A helical minibinder against Spo0A

The starting design was an 85-residue minibinder that rested mainly through its first two helices on a sequence from Spo0A, the bacterial sporulation initiation factor. All structures and outcomes here came from computational predictions of the interface, not from measurement.

Target sequence: MNQFKKILKKIAKKEGIRVEDVYREMQTAIDAGYYNPDPSIQAAWEKIPLACGKPKPEDVIAYCVKQIKI

Starting binder: SKKELLKILEEILSGYFKNETNPVVRYRAMKIFFEVLAEVLNLSSDIEEEVRKFLDDLEKNFSGYDDLEKSFKSFSKIIKLLEKQ

On the binder's first helix, Leu5 lay against the target's Cys64, Gln67 and Ile68, while Ile8 and Ile12 met the target's Trp45. On its second helix, Phe33, Val36, Leu37 and Val40 covered a hydrophobic patch around target Met26 and Ile61, and Glu35 and Glu39 paired with target lysines. Each mutant of the binder was compared with the parent sequence, meaning the best design up to that point.

1. The first mutant changed leucine 5 to tyrosine and glutamate 39 to tyrosine. Leu5 had touched target Cys64, Gln67 and Ile68, and Glu39 had met target Ile7 and formed a salt bridge with Lys10. The mutant underperformed in silico and was dropped. No reliable placement emerged, perhaps because a ring crowded position 5 or because the charge pair was gone.

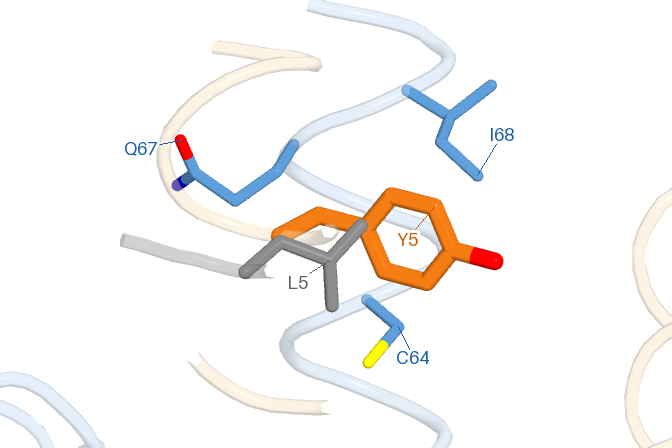
Leucine 5 to tyrosine beside target Cys64, Gln67 and Ile68, with the old side chain gray, the new one orange and target residues blue. Each close-up shows one of several predicted models, with close polar atoms joined by dashes; some don't hold up in repeat predictions, and the text doesn't count them.

2. Next came lysine 2 to asparagine and leucine 5 to arginine. Lys2 had only grazed target Gln67, whereas Leu5 had nestled against Cys64, Gln67 and Ile68. The pair was predicted to diminish binding, and the binder's position became uncertain. Putting a charge into a largely nonpolar contact was a plausible cause, though it was not tested alone.

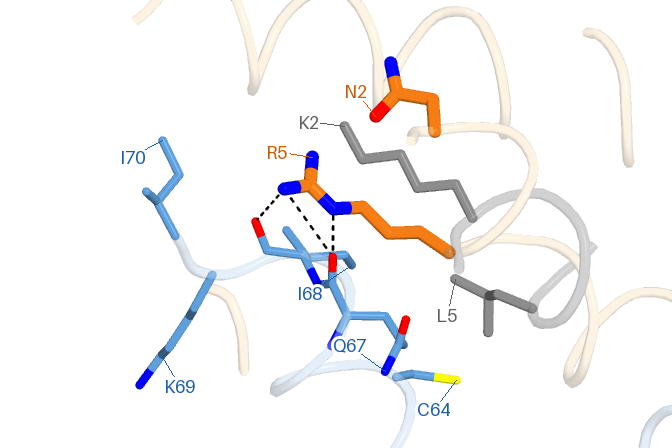
Leucine 5 to arginine and lysine 2 to asparagine, near target Cys64, Gln67 and Ile68.

3. Isoleucine 32 to leucine was paired with valine 36 to serine. Ile32 had contacted target Glu15, Val22 and Glu25, and Val36 target Leu8, Ile11 and Met26. The modelled interface held about level, so the parent sequence stayed. Leu32 traded target Glu15 for Met26, and Ser36 touched target Ile61. Gains and losses elsewhere may have cancelled out.

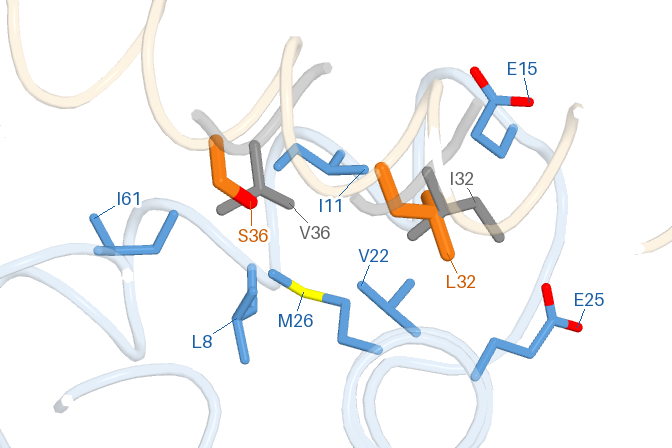
Isoleucine 32 to leucine and valine 36 to serine, among target Ile11, Val22, Met26 and Ile61.

4. This mutant changed isoleucine 12 to leucine and leucine 37 to alanine. Ile12 had rested on target Ala29 and Trp45, and Leu37 on target Ile61 and Cys64. The changes were expected to hurt, and no dependable complex was obtained. Alanine may have left a hydrophobic gap, although the altered branching at position 12 could also have mattered.

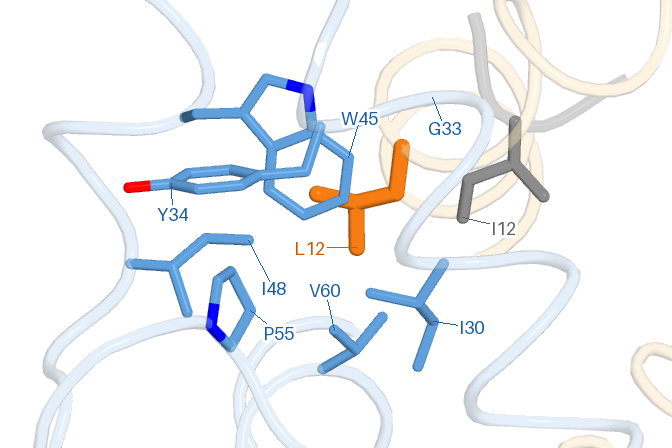
Isoleucine 12 to leucine, laid onto the earlier design's pose, near target Ile30, Trp45 and Val60.

5. Asparagine 19 to glutamine came with glutamate 35 to serine. Asn19 had brushed target Ala32, and Glu35 had paired with target Lys14 while lying near the like-charged Glu15. Predicted binding hardly moved, and neither change was kept. Gln19 settled on target Ala32, and Ser35 on target Ile11. Removing an attraction and a repulsion together may have been an even trade.

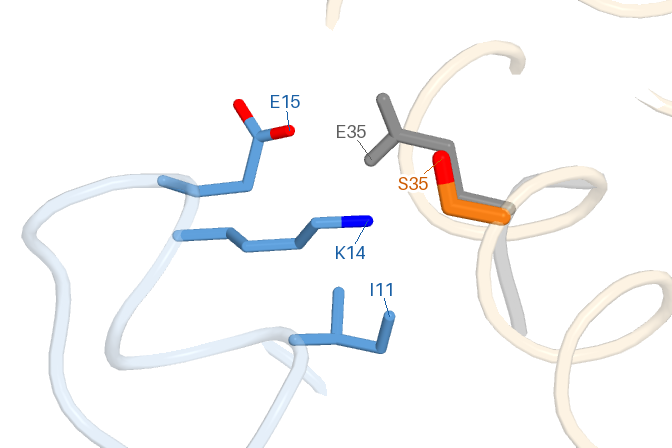
Glutamate 35 to serine, with target Ile11, Lys14 and Glu15.

6. The next changes were arginine 28 to lysine and glutamate 39 to glutamine. Arg28 had leaned on target Glu25, and Glu39 had bridged to target Lys10. Together they were expected to reduce affinity, and the binder could not be placed with confidence. As in the first mutant, losing that salt bridge was a possible cause, again confounded by a second change.

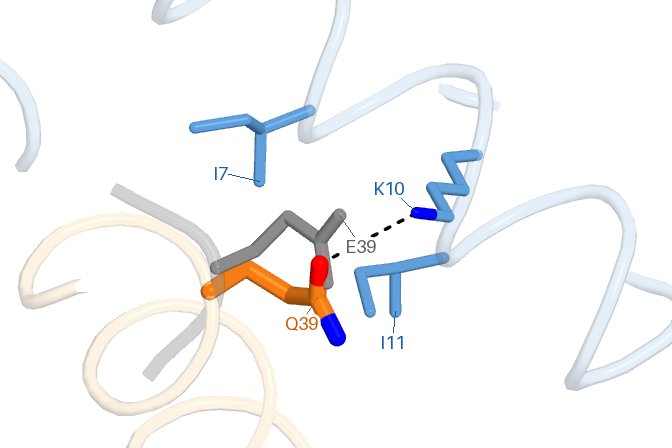
Glutamate 39 to glutamine, with target Ile7, Lys10 and Ile11.

7. Serine 1 to tyrosine accompanied glutamate 11 to asparagine. Ser1 had made a backbone hydrogen bond with target Gln67, and Glu11 had touched target Gly33 and Ile41. In silico, the mutant roughly matched the parent sequence, which was retained. Tyr1 lay against target Gln67, while Asn11 added hydrogen bonds to target Asn36 and the Gly33 backbone. Those bonds perhaps only repaid the cost of displacing water.

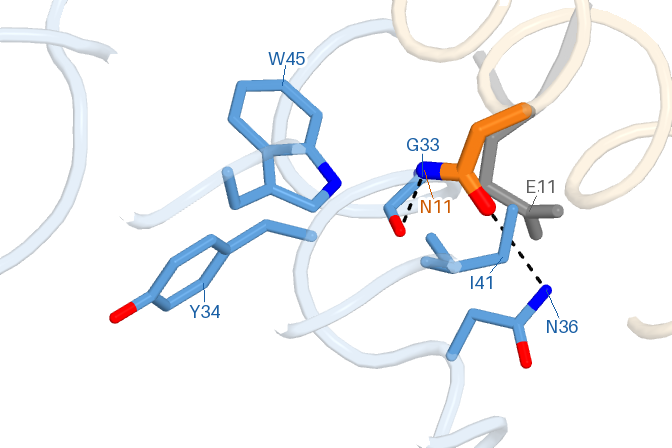
Glutamate 11 to asparagine, near target Gly33, Asn36 and Ile41.

8. Isoleucine 12 to methionine was tried with valine 40 to serine. Ile12 had met target Ala29 and Trp45, and Val40 target Ile7 and Ile61. The modelled interface improved, and this became the parent sequence. Met12 also reached target Ile30, Ser40 made only glancing contact, and binder Val36 gained target Ile61. Repacking probably helped, but neither change could be credited alone.

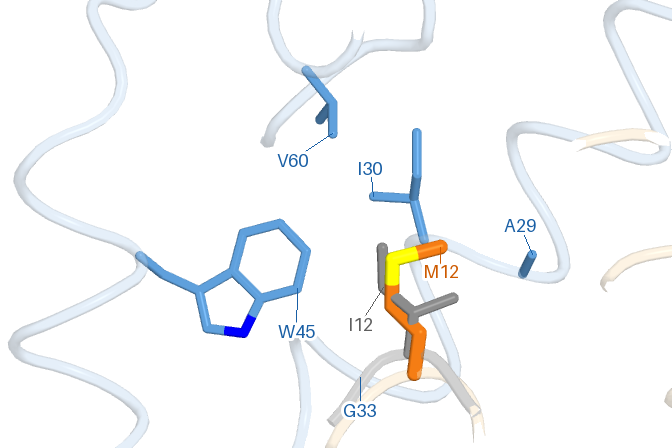
Isoleucine 12 to methionine, among target Ala29, Ile30 and Trp45.

9. Then came methionine 12 to isoleucine and glutamate 35 to serine. Met12 had touched target Ala29, Ile30 and Trp45, and Glu35 target Ile11 and Lys14. The computed outcome was about unchanged, so Met12 and Glu35 stayed. Ile12 kept the same neighbours, and Ser35 kept target Ile11 without the salt bridge. Reaching target Ile30 apparently did not require methionine.

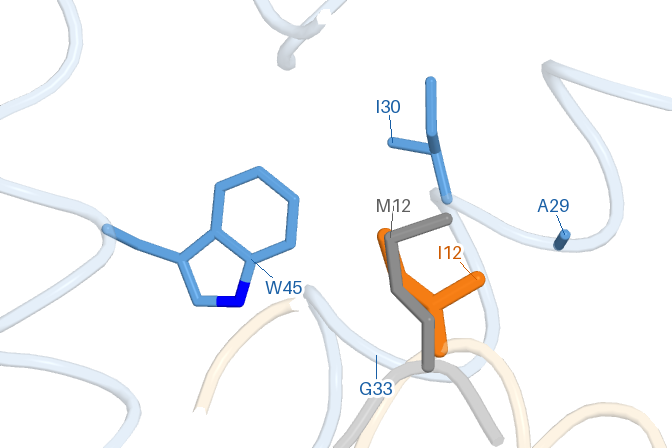
Methionine 12 to isoleucine, with target Ala29, Ile30, Gly33 and Trp45.

10. Glutamate 11 to serine was made alone. Glu11 had lain against target Gly33, Asn36 and Ile41, hydrogen bonding to Asn36. The change was predicted to boost binding and was carried forward. Ser11 still touched target Gly33 and Ile41 but now hydrogen bonded to Trp45. Since asparagine had brought no gain in an earlier pair, the small hydroxyl's fit seemed a likelier reason than loss of charge alone.

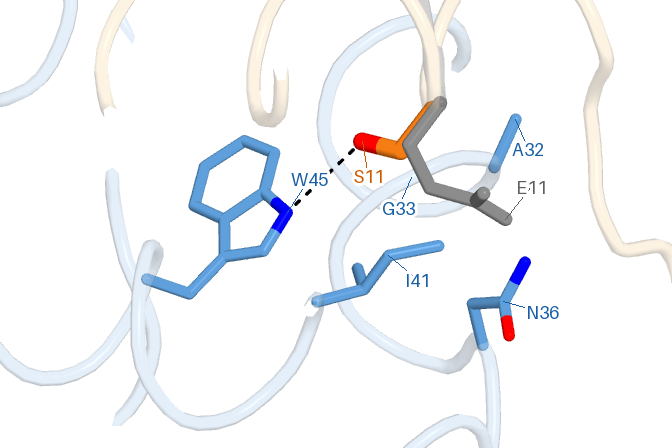
Glutamate 11 to serine, near target Gly33, Asn36, Ile41 and Trp45.

11. Arginine 28 to alanine was combined with glutamate 39 to proline. The old residues had engaged target Glu25, and target Ile7 and Lys10, respectively. The modelled interface deteriorated sharply, leaving no trustworthy arrangement. Beyond removing those side-chain contacts, the changes put proline into a helix, which may explain why this pair fared so badly.

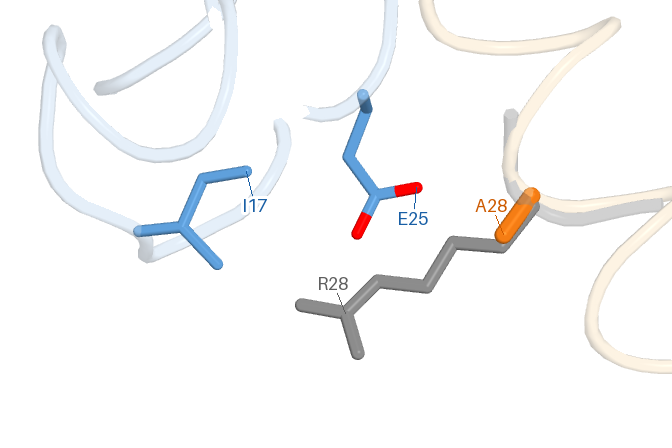
Arginine 28 to alanine, laid onto the earlier design's pose, near target Ile17 and Glu25.

12. Glutamate 4 to aspartate came with tyrosine 65 to proline. Glu4 had touched target Ala44 and paired with Lys47, while the binder's Tyr65 sat in a loop without lasting target contact. No real shift in affinity was predicted, and the parent sequence stood. Asp4 preserved the salt bridge and Pro65 stayed out of the interface, which probably explained the tolerance.

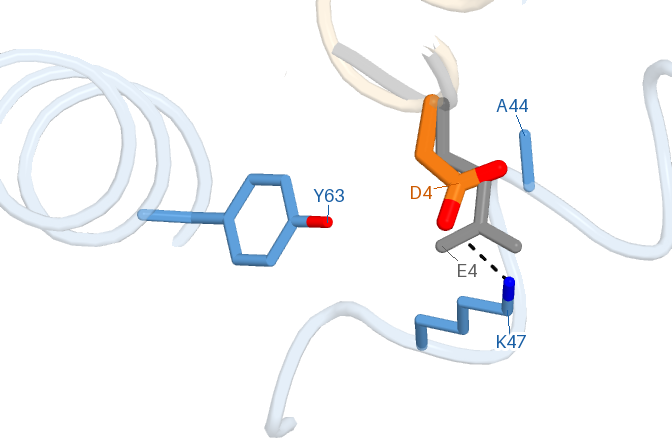
Glutamate 4 to aspartate, with target Ala44, Lys47 and Tyr63.

13. Lysine 2 to alanine joined leucine 5 to methionine. Lys2 had skimmed target Gln67 and Ile70, and Leu5 had contacted target Cys64, Gln67 and Ile68. The mutant performed much like the parent sequence in silico and was not adopted. Ala2 remained peripheral, and Met5 kept leucine's partners. A flexible nonpolar chain seemed to suit this site more than tyrosine or arginine had.

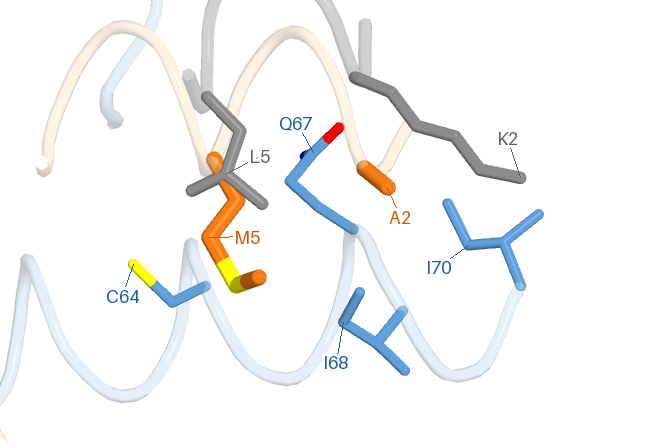
Leucine 5 to methionine and lysine 2 to alanine, near target Cys64, Gln67 and Ile68.

14. Another mutant changed tyrosine 16 to phenylalanine and alanine 29 to valine. Tyr16 had scarcely reached target Ala32, and binder Ala29 had sat on the target's Thr28 and Ala29. The pair was expected to enhance affinity, and both were kept. Phe16 now met target Thr28 and Val29 met target Glu25, while binder Leu37 and Leu41 gained contacts and Ile32 and Phe33 lost some. The more hydrophobic pair may have reseated the helices.

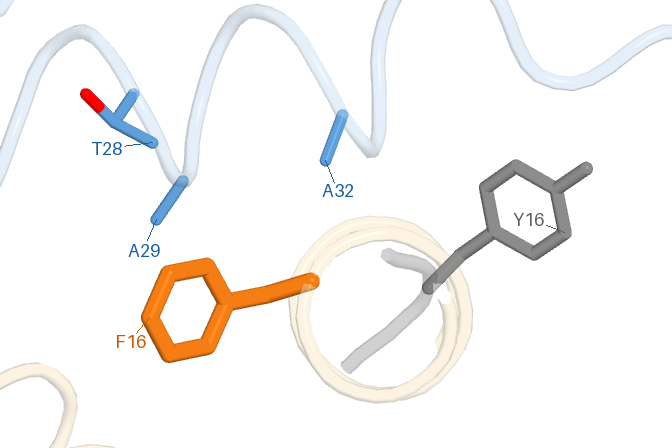
Tyrosine 16 to phenylalanine, with the old binder laid onto the new pose, near target Thr28, Ala29 and Ala32.

15. Glutamate 4 to aspartate returned with leucine 41 to tyrosine. Glu4 had paired with target Lys47 and hydrogen bonded to Tyr63, and Leu41, in a binder loop, had covered target Val65, Ile68 and Lys69. This mutant underperformed in silico and was set aside. Asp4 kept the salt bridge but not the hydrogen bond. Tyr41 kept leucine's neighbours, yet binder Leu5 lost target Ile68 and binder Leu37 lost target Cys64, suggesting that the ring disturbed nearby packing.

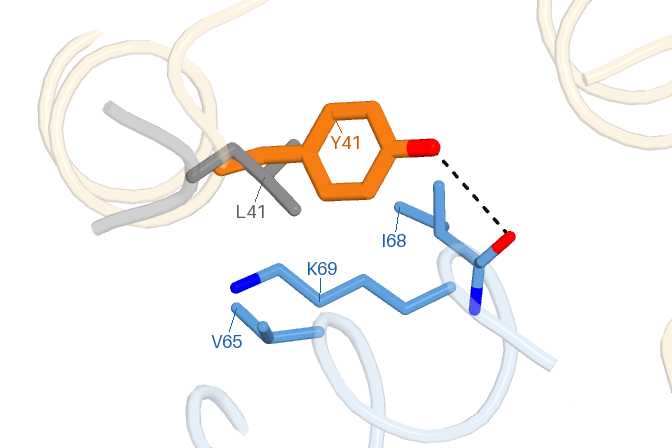
Leucine 41 to tyrosine, with target Val65, Ile68 and Lys69.

16. Glutamate 4 to aspartate was then paired with methionine 12 to isoleucine. Glu4 had engaged target Lys47 and Tyr63, and Met12 target Ala29, Ile30 and Trp45. The modelled interface improved greatly, and both changes were kept. Asp4 held target Lys47 and touched Ala44, while Ile12 kept methionine's partners. Binder Ser1 and Lys2 gained backbone hydrogen bonds to target Tyr63 and Gln67, respectively, although binder Phe33 and Leu37 lost target Ile61. The first helix may have seated more closely, but the contacts did not explain so large a gain from changes that had brought none in other pairings.

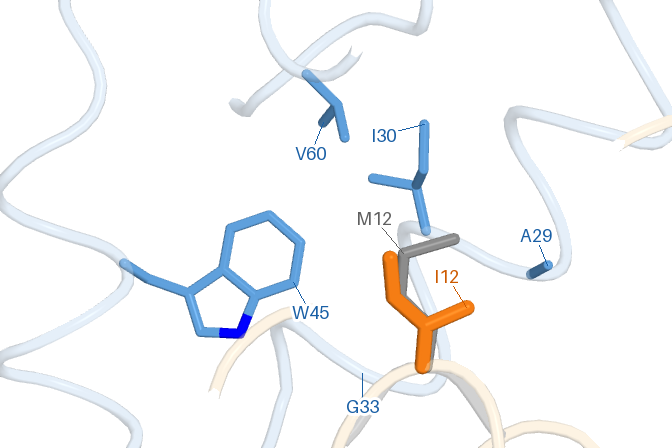
Methionine 12 to isoleucine, among target Ala29, Ile30, Trp45 and Val60.

That mutant was the best overall, far outperforming the start in silico with a confidently predicted interface. It carried Asp4, Ser11, Phe16, Val29 and Ser40, with position 12 back at isoleucine.

Final binder: SKKDLLKILESILSGFFKNETNPVVRYRVMKIFFEVLAESLNLSSDIEEEVRKFLDDLEKNFSGYDDLEKSFKSFSKIIKLLEKQ

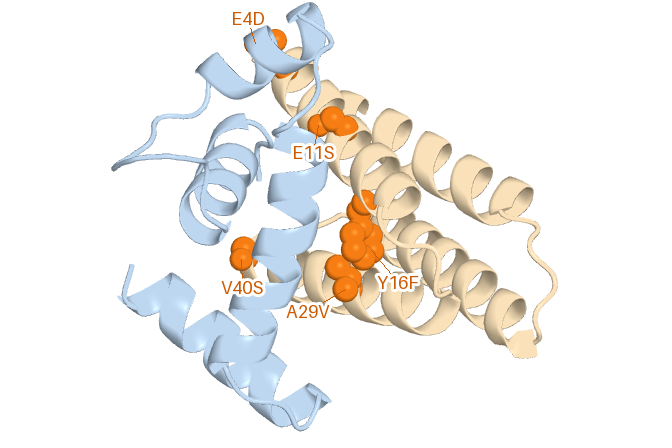
The final complex, with the target pale blue, the binder pale orange and side chains that differ from the start as orange spheres.

The predictions favored a hydrophobic binder face with polar partners at its edges. On the first helix, that meant leucine or methionine at 5 against target Cys64 and Ile68, with Ile8 and isoleucine or methionine at 12 against target Trp45. Serine at 11, hydrogen bonded to that tryptophan, was the only gain traced to a single change. Binder Phe16 and Val29 were favored together, and Phe33, Val36, Leu37 and Leu41 completed the nonpolar face, although serine was accommodated at 36 and 40 in paired changes.

At the edges, the predictions favored an acid at binder position 4 facing target Lys47, ultimately aspartate alongside Ile12, and keeping binder Arg28 and Glu39 opposite target Glu25 and Lys10. The binder's Glu35 appeared dispensable. The choices to avoid, all inferred from paired changes, were tyrosine or arginine at 5, alanine at 37, tyrosine at 41, and replacing Arg28 and Glu39, above all with a proline in the helix.